The target is the J domain of J domain-containing protein 1 from Eremothecium gossypii.

Target sequence: TPYEVLGLVKTGVDARQLKKRYHELAKLYHPDTAGAAQQGLGEHERLRRFKLVNEAYALLSDASRRRMYDMYA

Starting antibody Fv, numbered sequentially along each chain: VH: EVQLQQSGPELVKPGASVKMSCKASGYTITDYEIHWNKQSHGKSLEWIGYIDPENGNTGYNHKFKGKATLTVDKSSSTAYMDVRTLTSEDSAVYYCGREKLGTMAYWGQGTTLTVSS VL: DVLMTQTPLSLPVSLGDQASISCRSSQTDDDGSYFAFVEWYLQKPGQSPKLLIYKNSNRASGVPDRFSGSGSGTDFTLKISRVEAEDLGVYYCFQDGDDDYTFGGGTKLEIK

The two are predicted to dock like this:
């Protein structure tokens, strides 16, 4: 799920918490800011994870899309 | 369509307070944060703070803590900023903006505040 | 406090020129702990700012493809491939960090 991609549970997560979590993951996986802390991952896996993180946040940061997702998932 | 309509210009004396408004239309106000920005004449923009209309939570630029207070009235879809203990340095255009996807894609037209003795 | 240093302050151009505006964050990659996205705004005289670029390089809806954003670490650039009259005004970069939100000082794009 998009919540699992962000390492979150659905309950009690507000927009501010989503944003902070997204920034944490972007730091790990973004090509421009990837740190040494992401051990054991190749470039292709980091970019794949970055794409997933971006897609999850794009869905959950849009209030109407998030409501629709939460209703049916 | 999304609109943020701000209250009209204010001319006030030093030491007074002013409360300006930002009325949202075209969306559900509780869906997104409202951010406020200051622009002194001929200068850059400064971020003041945000308010989450769903729960009333706020965050402020430390420069503006105690100076600005952000509130919201859900029933009228209107956000407010109260600026207290006015000085000439508070003379500026103040903008509200609505966050979308982590960015301020929608801005009000601005409220001009002039503090003059 | 994070500072966003924007250069140049004034950029005179002829129509059709390429324009380039730089913005540098005072945060450094040495800590390895800081992350922020940069946005770019255009403010025309008498108007509110208008979003051009978000998350370093994504064009906002309706923004022509002659505008492009790029950047890494602490250095960010907005480019306009062919300046048109409607592009004139003041450009601002904006850092959207975890808890830090900072505008640059502005760059006035104007006719020579």
């Amino acid at each position: 799920t998009p919540y699992e991609v962000l390492g979150l549970v659905k309950t009690g997560v507000d927009a501010r918490q989503l944003k902070k979590r997204y920034h944490e993951l972007a730091k790990l996986y973004h090509p421009d800011t990837a740190g040494a802390a992401q051990q054991g991952l190749g470039e292709h896996e980091r970019l794949r994870r970055f794409k997933l993180v971006n897609e999850a946040y794009a869905l959950l940061s849009d209030a109407s899309r998030r409501r629709m997702y939460d209703m049916y998932a | 369509e999304v609109q943020l309509q701000q209250s009209g210009p204010e001319l006030v004396k030093p030491g007074a307070s002013v409360k300006m408004s930002c009325k949202a239309s075209g969306y559900t106000i509780t869906d997104y944060e409202i951010h406020w920005n200051k622009q002194s004449h001929g200068k850059s923009l400064e971020w003041i703070g945000y308010i989450d209309p769903e729960n009333g939570n706020t965050g402020y630029n430390h420069k503006f803590k105690g100076k600005a207070t952000l509130t919201v009235d859900k029933s009228s879809s209107t956000a407010y900023m109260d600026v207290r203990t006015l000085t000439s340095e508070d003379s500026a255009v103040y903008y509200c903006g609505r966050e979308k996807l982590g960015t301020m894609a929608y801005w009000g037209q601005g409220t001009t505040l002039t503090v003059s003795s | 406090d994070v500072l966003m240093t924007q250069t140049p302050l004034s950029l005179p151009v002829s129509l059709g020129d390429q324009a380039s505006i730089s913005c540098r964050s005072s945060q450094t990659d040495d800590d390895g702990s800081y992350f922020a996205f940069v946005e770019w705004y255009l403010q025309k005289p008498g108007q509110s700012p208008k979003l051009l670029i978000y998350k370093n390089s994504n064009r906002a809806s309706g923004v022509p493809d002659r505008f492009s954003g790029s950047g890494s670490g602490t250095d960010f650039t907005l480019k306009i491939s062919r300046v048109e009259a409607e592009d004139l005004g003041v450009y601002y970069c904006f850092q959207d960090g975890d808890d830090d939100y900072t505008f640059g000082g502005g760059t006035k794009l104007e006719i020579k």

Nothing was assayed; all structures and effects on binding are a model's predictions.

## Step 1

VH Asp31Pro, Tyr32Asn and Glu99Asp are introduced together. Asp31 and Glu99 form salt bridges with target Arg67 and Lys19, respectively, while Asp31 and Tyr32 lie against target Ala63, whose backbone Tyr32 also hydrogen-bonds. Swap in all three and predicted binding ends up weaker. The variant cannot be placed reliably, and no single mutation can be blamed. The starting design remains the baseline.

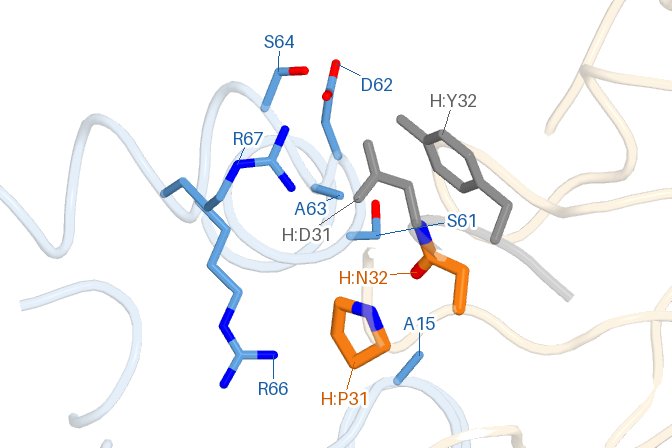
VH Asp31Pro and Tyr32Asn near target Ala63 and Arg67, with old side chains gray, new ones orange and target residues blue. Here and below, any dashes link polar atoms that lie close in one sampled model; some don't hold up in repeat predictions, and the text doesn't count them.

## Step 2

VH Leu101Tyr enlarges a CDR-H3 residue resting on target Ser61. In this binder, the mutation leaves predicted binding essentially unaltered. The tyrosine finds no lasting contact, suggesting that the leucine's contact contributes little. The baseline keeps leucine.

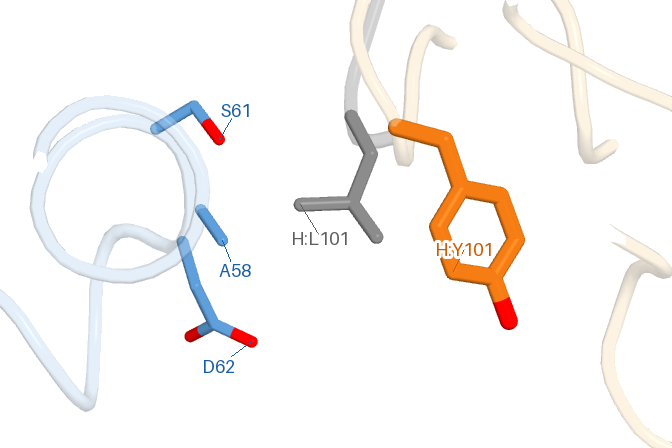
VH Leu101Tyr beside target Ala58, Ser61 and Asp62.

## Step 3

VL Phe35Asn removes a CDR-L1 ring that lies against target Ala26, His30 and Thr33. The variant is predicted to bind far less avidly than the baseline and is dropped. Its pose is uncertain, but a small polar amide probably cannot replace the ring's broad nonpolar surface.

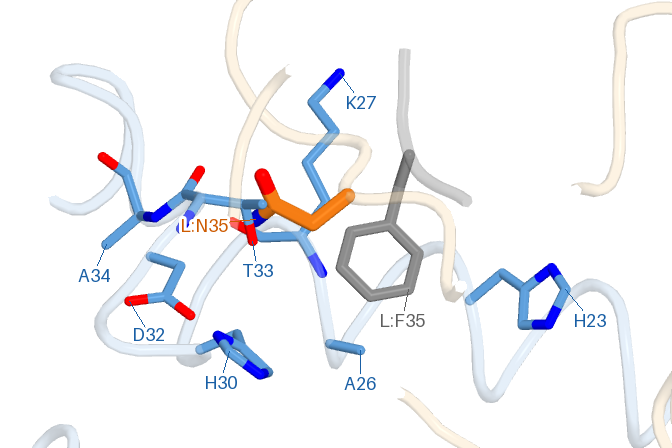
VL Phe35Asn, overlaid on the baseline pose, with target Ala26, His30 and Thr33.

## Step 4

VH Leu101Tyr, beside target Ser61, is paired with VL Asp96Ser in CDR-L3, where the aspartate forms a salt bridge with target Lys19. Swap in this pair and the Fv is predicted to be a weaker binder, so neither is kept. No dependable pose emerges. Since Leu101Tyr alone is about neutral, losing the charge opposite Lys19 is the likelier cause.

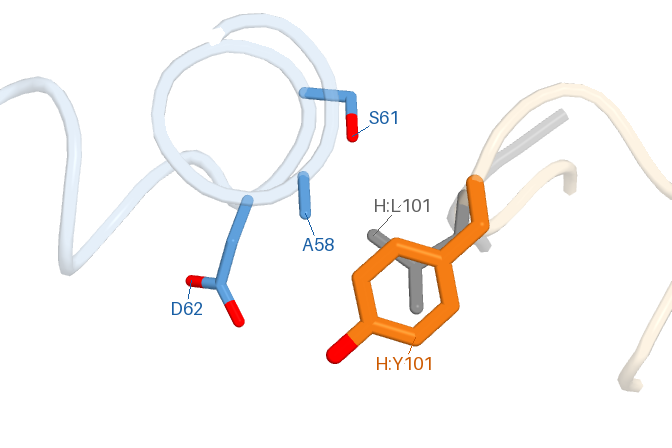
VH Leu101Tyr with target Ala58, Ser61 and Asp62.

## Step 5

VH Asp31Ser accompanies VL Ser33Gln and Asp98Gln. Asp31 contacts target Ala63 and Arg67, Ser33 grazes target Lys27, and Asp98 packs against and hydrogen-bonds to target His23. In this binder, the combination reduces predicted binding and is discarded. The new contacts are unresolved, though removing two acids near a basic surface plausibly contributes.

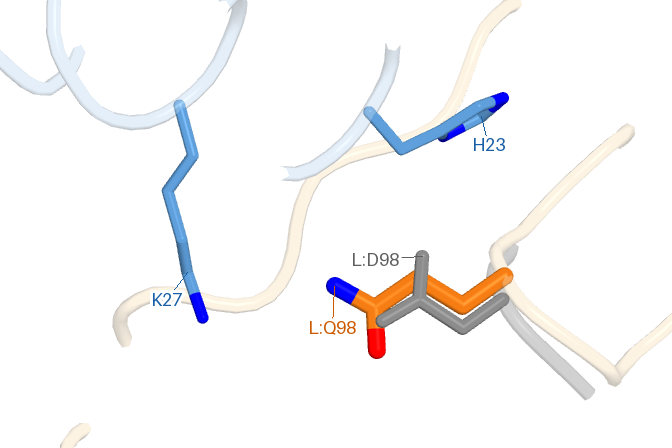
VL Asp98Gln near target His23 and Lys27.

## Step 6

VL Phe35Arg puts a positive charge where the ring meets target Ala26, His30 and Thr33. This variant is expected to bind much less avidly than the baseline, which stands. The model settles on no pose; arginine may both fit the patch poorly and be repelled by nearby target Lys27.

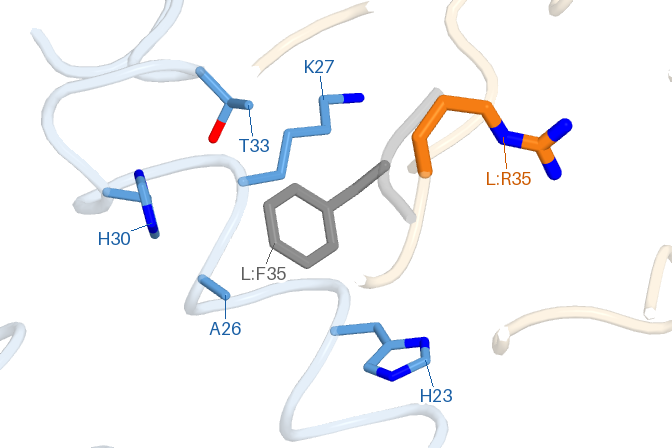
VL Phe35Arg, overlaid on the baseline pose, with target Ala26, Lys27, His30 and Thr33.

## Step 7

VL Asp98Tyr replaces the CDR-L3 acid that touches and hydrogen-bonds to target His23. Swap in the tyrosine and predicted binding ends up stronger. Tyr98 spreads over target Lys19, Lys20 and His23, and its backbone hydrogen-bonds to target Arg16. Lysine's long hydrocarbon stem suits an aromatic ring, and the wider packing apparently outweighs a lost salt bridge between VL Asp99 and target Lys20. The variant becomes the baseline.

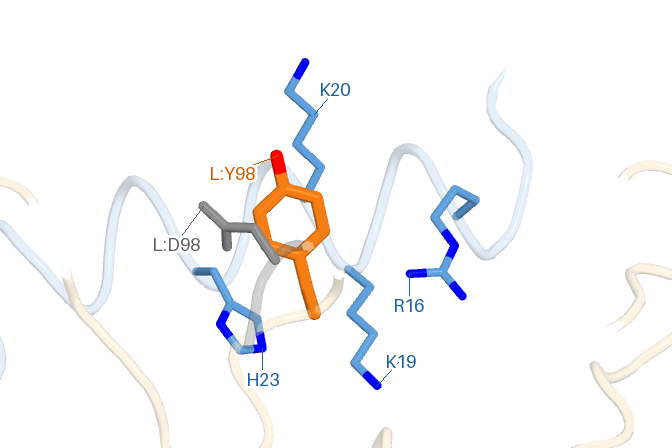
VL Asp98Tyr among target Arg16, Lys19, Lys20 and His23.

## Step 8

VH Asn57Lys in CDR-H2 is combined with VL Gly97Ser in CDR-L3. Asn57 has no stable partner on the target, and Gly97 only brushes target His23. In this binder, the pair boosts predicted binding, and both are carried forward. Lys57 forms a salt bridge with target Asp14, another appears between VH Lys100 and target Asp62, and Ser97 still only brushes His23. The added charge pairs may explain the gain, although neither mutation is tested alone.

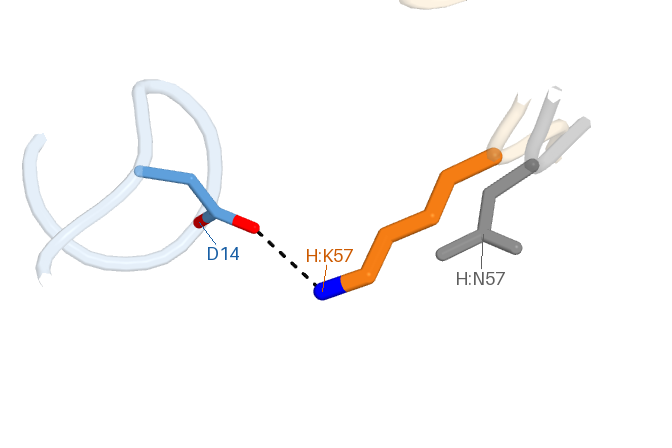
VH Asn57Lys beside target Asp14.

## Step 9

VH Tyr50Trp joins VL Tyr34Asn and Tyr98Asn. Tyr50 leans on target Arg16, Tyr34 makes no consistent contact, and Tyr98 engages target Arg16, Lys19, Lys20 and His23. The variant is predicted to bind less avidly than the baseline and is set aside. Trp50 still meets Arg16 and Asn34 stays unengaged, but Asn98 merely skims Lys20 and His23. Lost packing there is the probable cost, despite new polar links from VL Ser33 to target Lys27 and VL Asp99 to target Arg16.

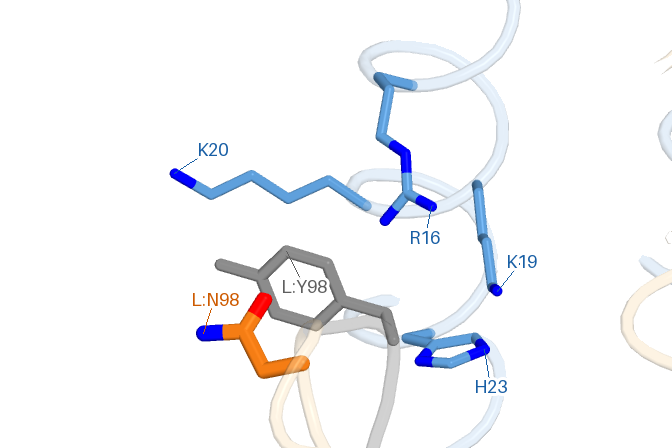
VL Tyr98Asn with target Arg16, Lys19, Lys20 and His23.

## Step 10

VH Thr28Ile, Glu54Ala and Leu101Glu alter one residue in each VH CDR. Of the old residues, only Leu101 has a steady contact, with target Ser61. Swap in these three and the Fv is predicted to be a stronger binder, making it the new baseline. Glu101 lies against target Tyr57 and Ala58, Ile28 grazes target Arg67, and Ala54 remains unengaged. VL Tyr98 also gains a hydrogen bond to the backbone of target Arg16. The new packing and bond may both help, but the mutations' shares cannot be separated.

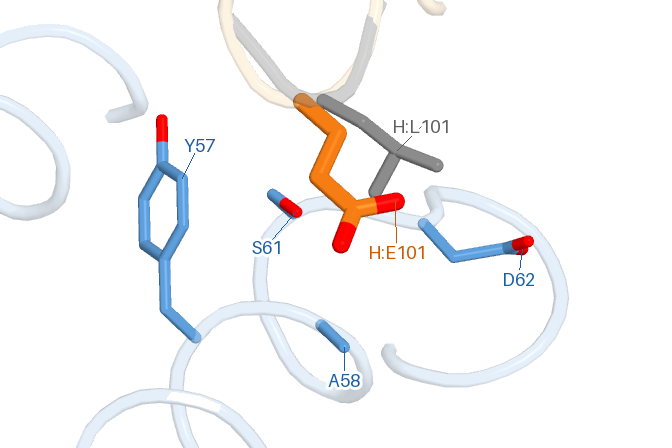
VH Leu101Glu with target Tyr57, Ala58, Ser61 and Asp62.

## Step 11

VL Ser33Asp adds an acid to CDR-L1, where serine lightly touches target Lys27. In this binder, the mutation does not appreciably alter predicted binding and is not retained. Asp33 makes both a salt bridge and a backbone hydrogen bond with Lys27, so contacts alone do not explain the result. The cost of stripping water from the charges may offset their attraction.

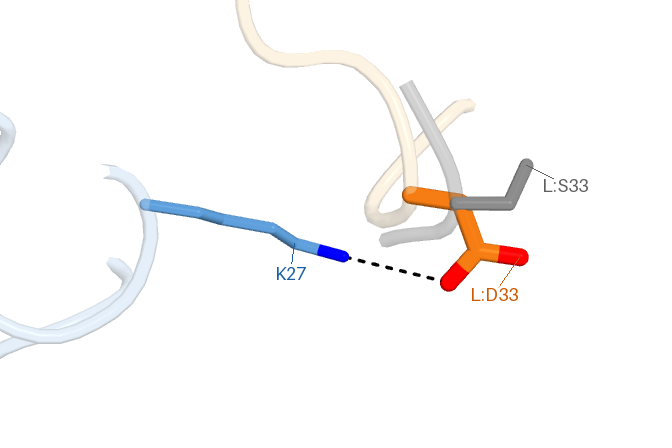
VL Ser33Asp beside target Lys27.

## Step 12

VL Phe37Trp, Ser97Asp and Asp99Gly are made together. Phe37 sits against target Tyr22, His23 and Ala26, while Ser97 and Asp99 just reach target His23 and Arg16, respectively. The variant is predicted to bind less avidly than the baseline and is dropped. Trp37 keeps the ring's contacts and adds target His30, Asp97 loses touch, and Gly99 stays marginal. VL Tyr98, although unchanged, loses its packing and both hydrogen bonds with Arg16, suggesting that mutating its two neighbors disturbs the loop.

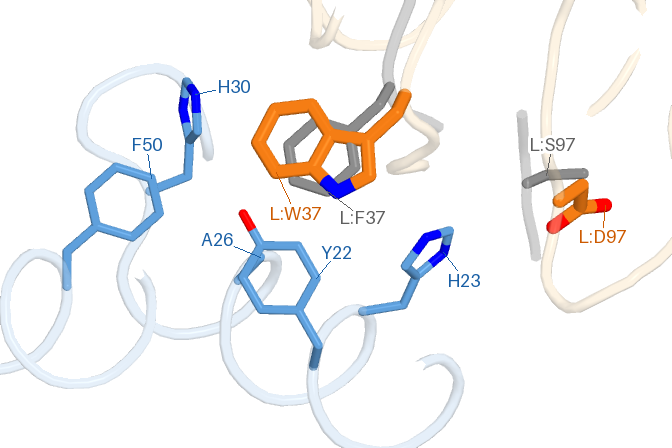
VL Phe37Trp and Ser97Asp with target Tyr22, His23, Ala26 and His30.

## Step 13

VH Tyr50Gly is combined with VL Ser33Thr and Asp96Ser. Tyr50 rests on target Arg16, Ser33 grazes target Lys27, and Asp96 pairs with target Lys19. Swap in this set and predicted binding ends up far weaker, leaving the baseline unchanged. No trustworthy pose is obtained, but removing a ring and a salt bridge together plausibly loosens the hold on both Arg16 and Lys19.

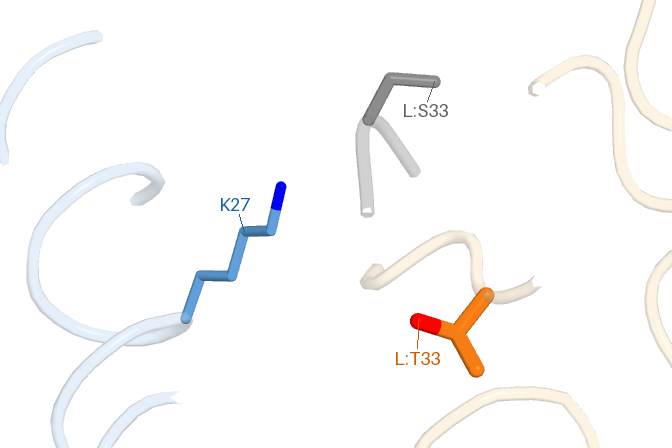
VL Ser33Thr, overlaid on the baseline pose, near target Lys27.

## Step 14

VL Asp96Asn neutralizes the acid paired with target Lys19 while nearly preserving its shape. In this binder, the mutation reduces predicted binding, so aspartate stays. Asn96 only skims target Lys19 and His23. VH Glu99 now packs against Lys19, but VH Glu101 approaches the like-charged target Asp62, and VL Tyr98 loses its bond to the target Arg16 backbone. As in step 4, the charge at VL 96 appears to matter.

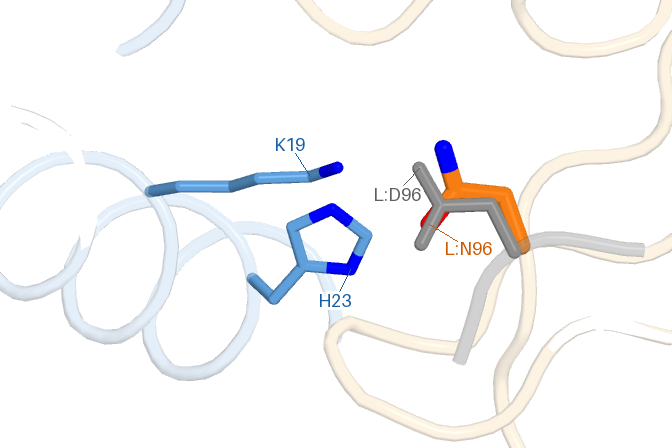
VL Asp96Asn with target Lys19 and His23.

## Step 15

VL Phe35Lys replaces the ring that now contacts target Ala26, Lys27, His30 and Thr33. The variant is expected to bind far less avidly than the baseline and is discarded. Its placement is unresolved. Because neutral asparagine is also very costly here, loss of the ring seems to explain all three replacements better than charge repulsion alone.

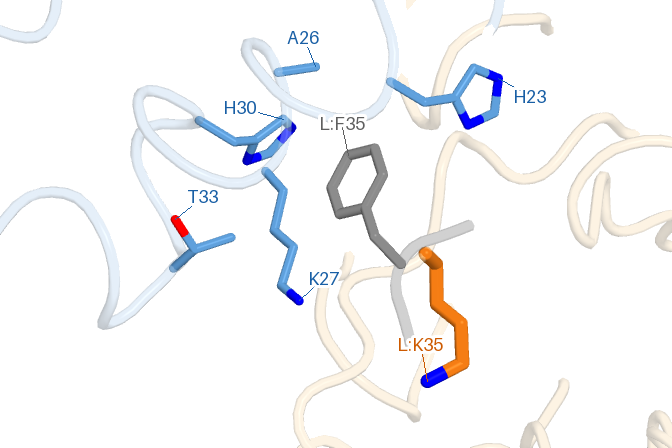
VL Phe35Lys, overlaid on the baseline pose, with target Ala26, Lys27, His30 and Thr33.

## Final design

The best design is the baseline from step 10, carrying VH Thr28Ile, Glu54Ala, Asn57Lys and Leu101Glu with VL Gly97Ser and Asp98Tyr. It is predicted to bind far more strongly than the starting Fv, and its interface is modelled with moderate confidence.

Final sequence: VH: EVQLQQSGPELVKPGASVKMSCKASGYIITDYEIHWNKQSHGKSLEWIGYIDPANGKTGYNHKFKGKATLTVDKSSSTAYMDVRTLTSEDSAVYYCGREKEGTMAYWGQGTTLTVSS VL: DVLMTQTPLSLPVSLGDQASISCRSSQTDDDGSYFAFVEWYLQKPGQSPKLLIYKNSNRASGVPDRFSGSGSGTDFTLKISRVEAEDLGVYYCFQDSYDDYTFGGGTKLEIK

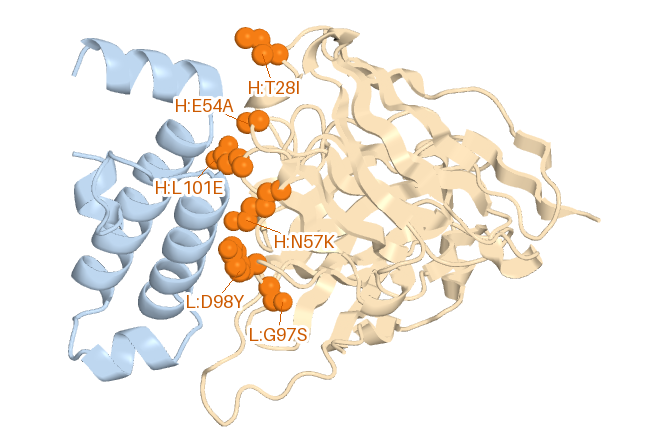
The final complex, with the target pale blue, the binder pale orange and side chains that differ from the start as orange spheres.

The predictions favor aromatic packing and well-placed acids along the target's basic helix. The clearest preferences are phenylalanine at VL 35 against target Ala26, Lys27, His30 and Thr33; tyrosine at VL 98 across target Arg16, Lys19, Lys20 and His23; and aspartate at VL 96 opposite target Lys19. VH Glu33, Tyr50 and Glu99 and VL Tyr101 also hold Arg16 or Lys19, and VL Phe37 covers target Tyr22, though none is tested singly.

On the target's second patch, VH Asp31 and Tyr32 meet Ala63, Asp31 pairs with Arg67, VH Lys100 with Asp62, and VH Glu101 rests on Tyr57 and Ala58. VH Glu101 and Lys57 are favored only within groups of mutations, and the Lys57 salt bridge is not among the final contacts.

The predictions argue against polar or basic replacements at VL 35, against neutralizing VL 96 and, less directly, against shrinking VL Tyr98 or disturbing its loop. An extra salt bridge, as at VL 33, need not improve predicted binding.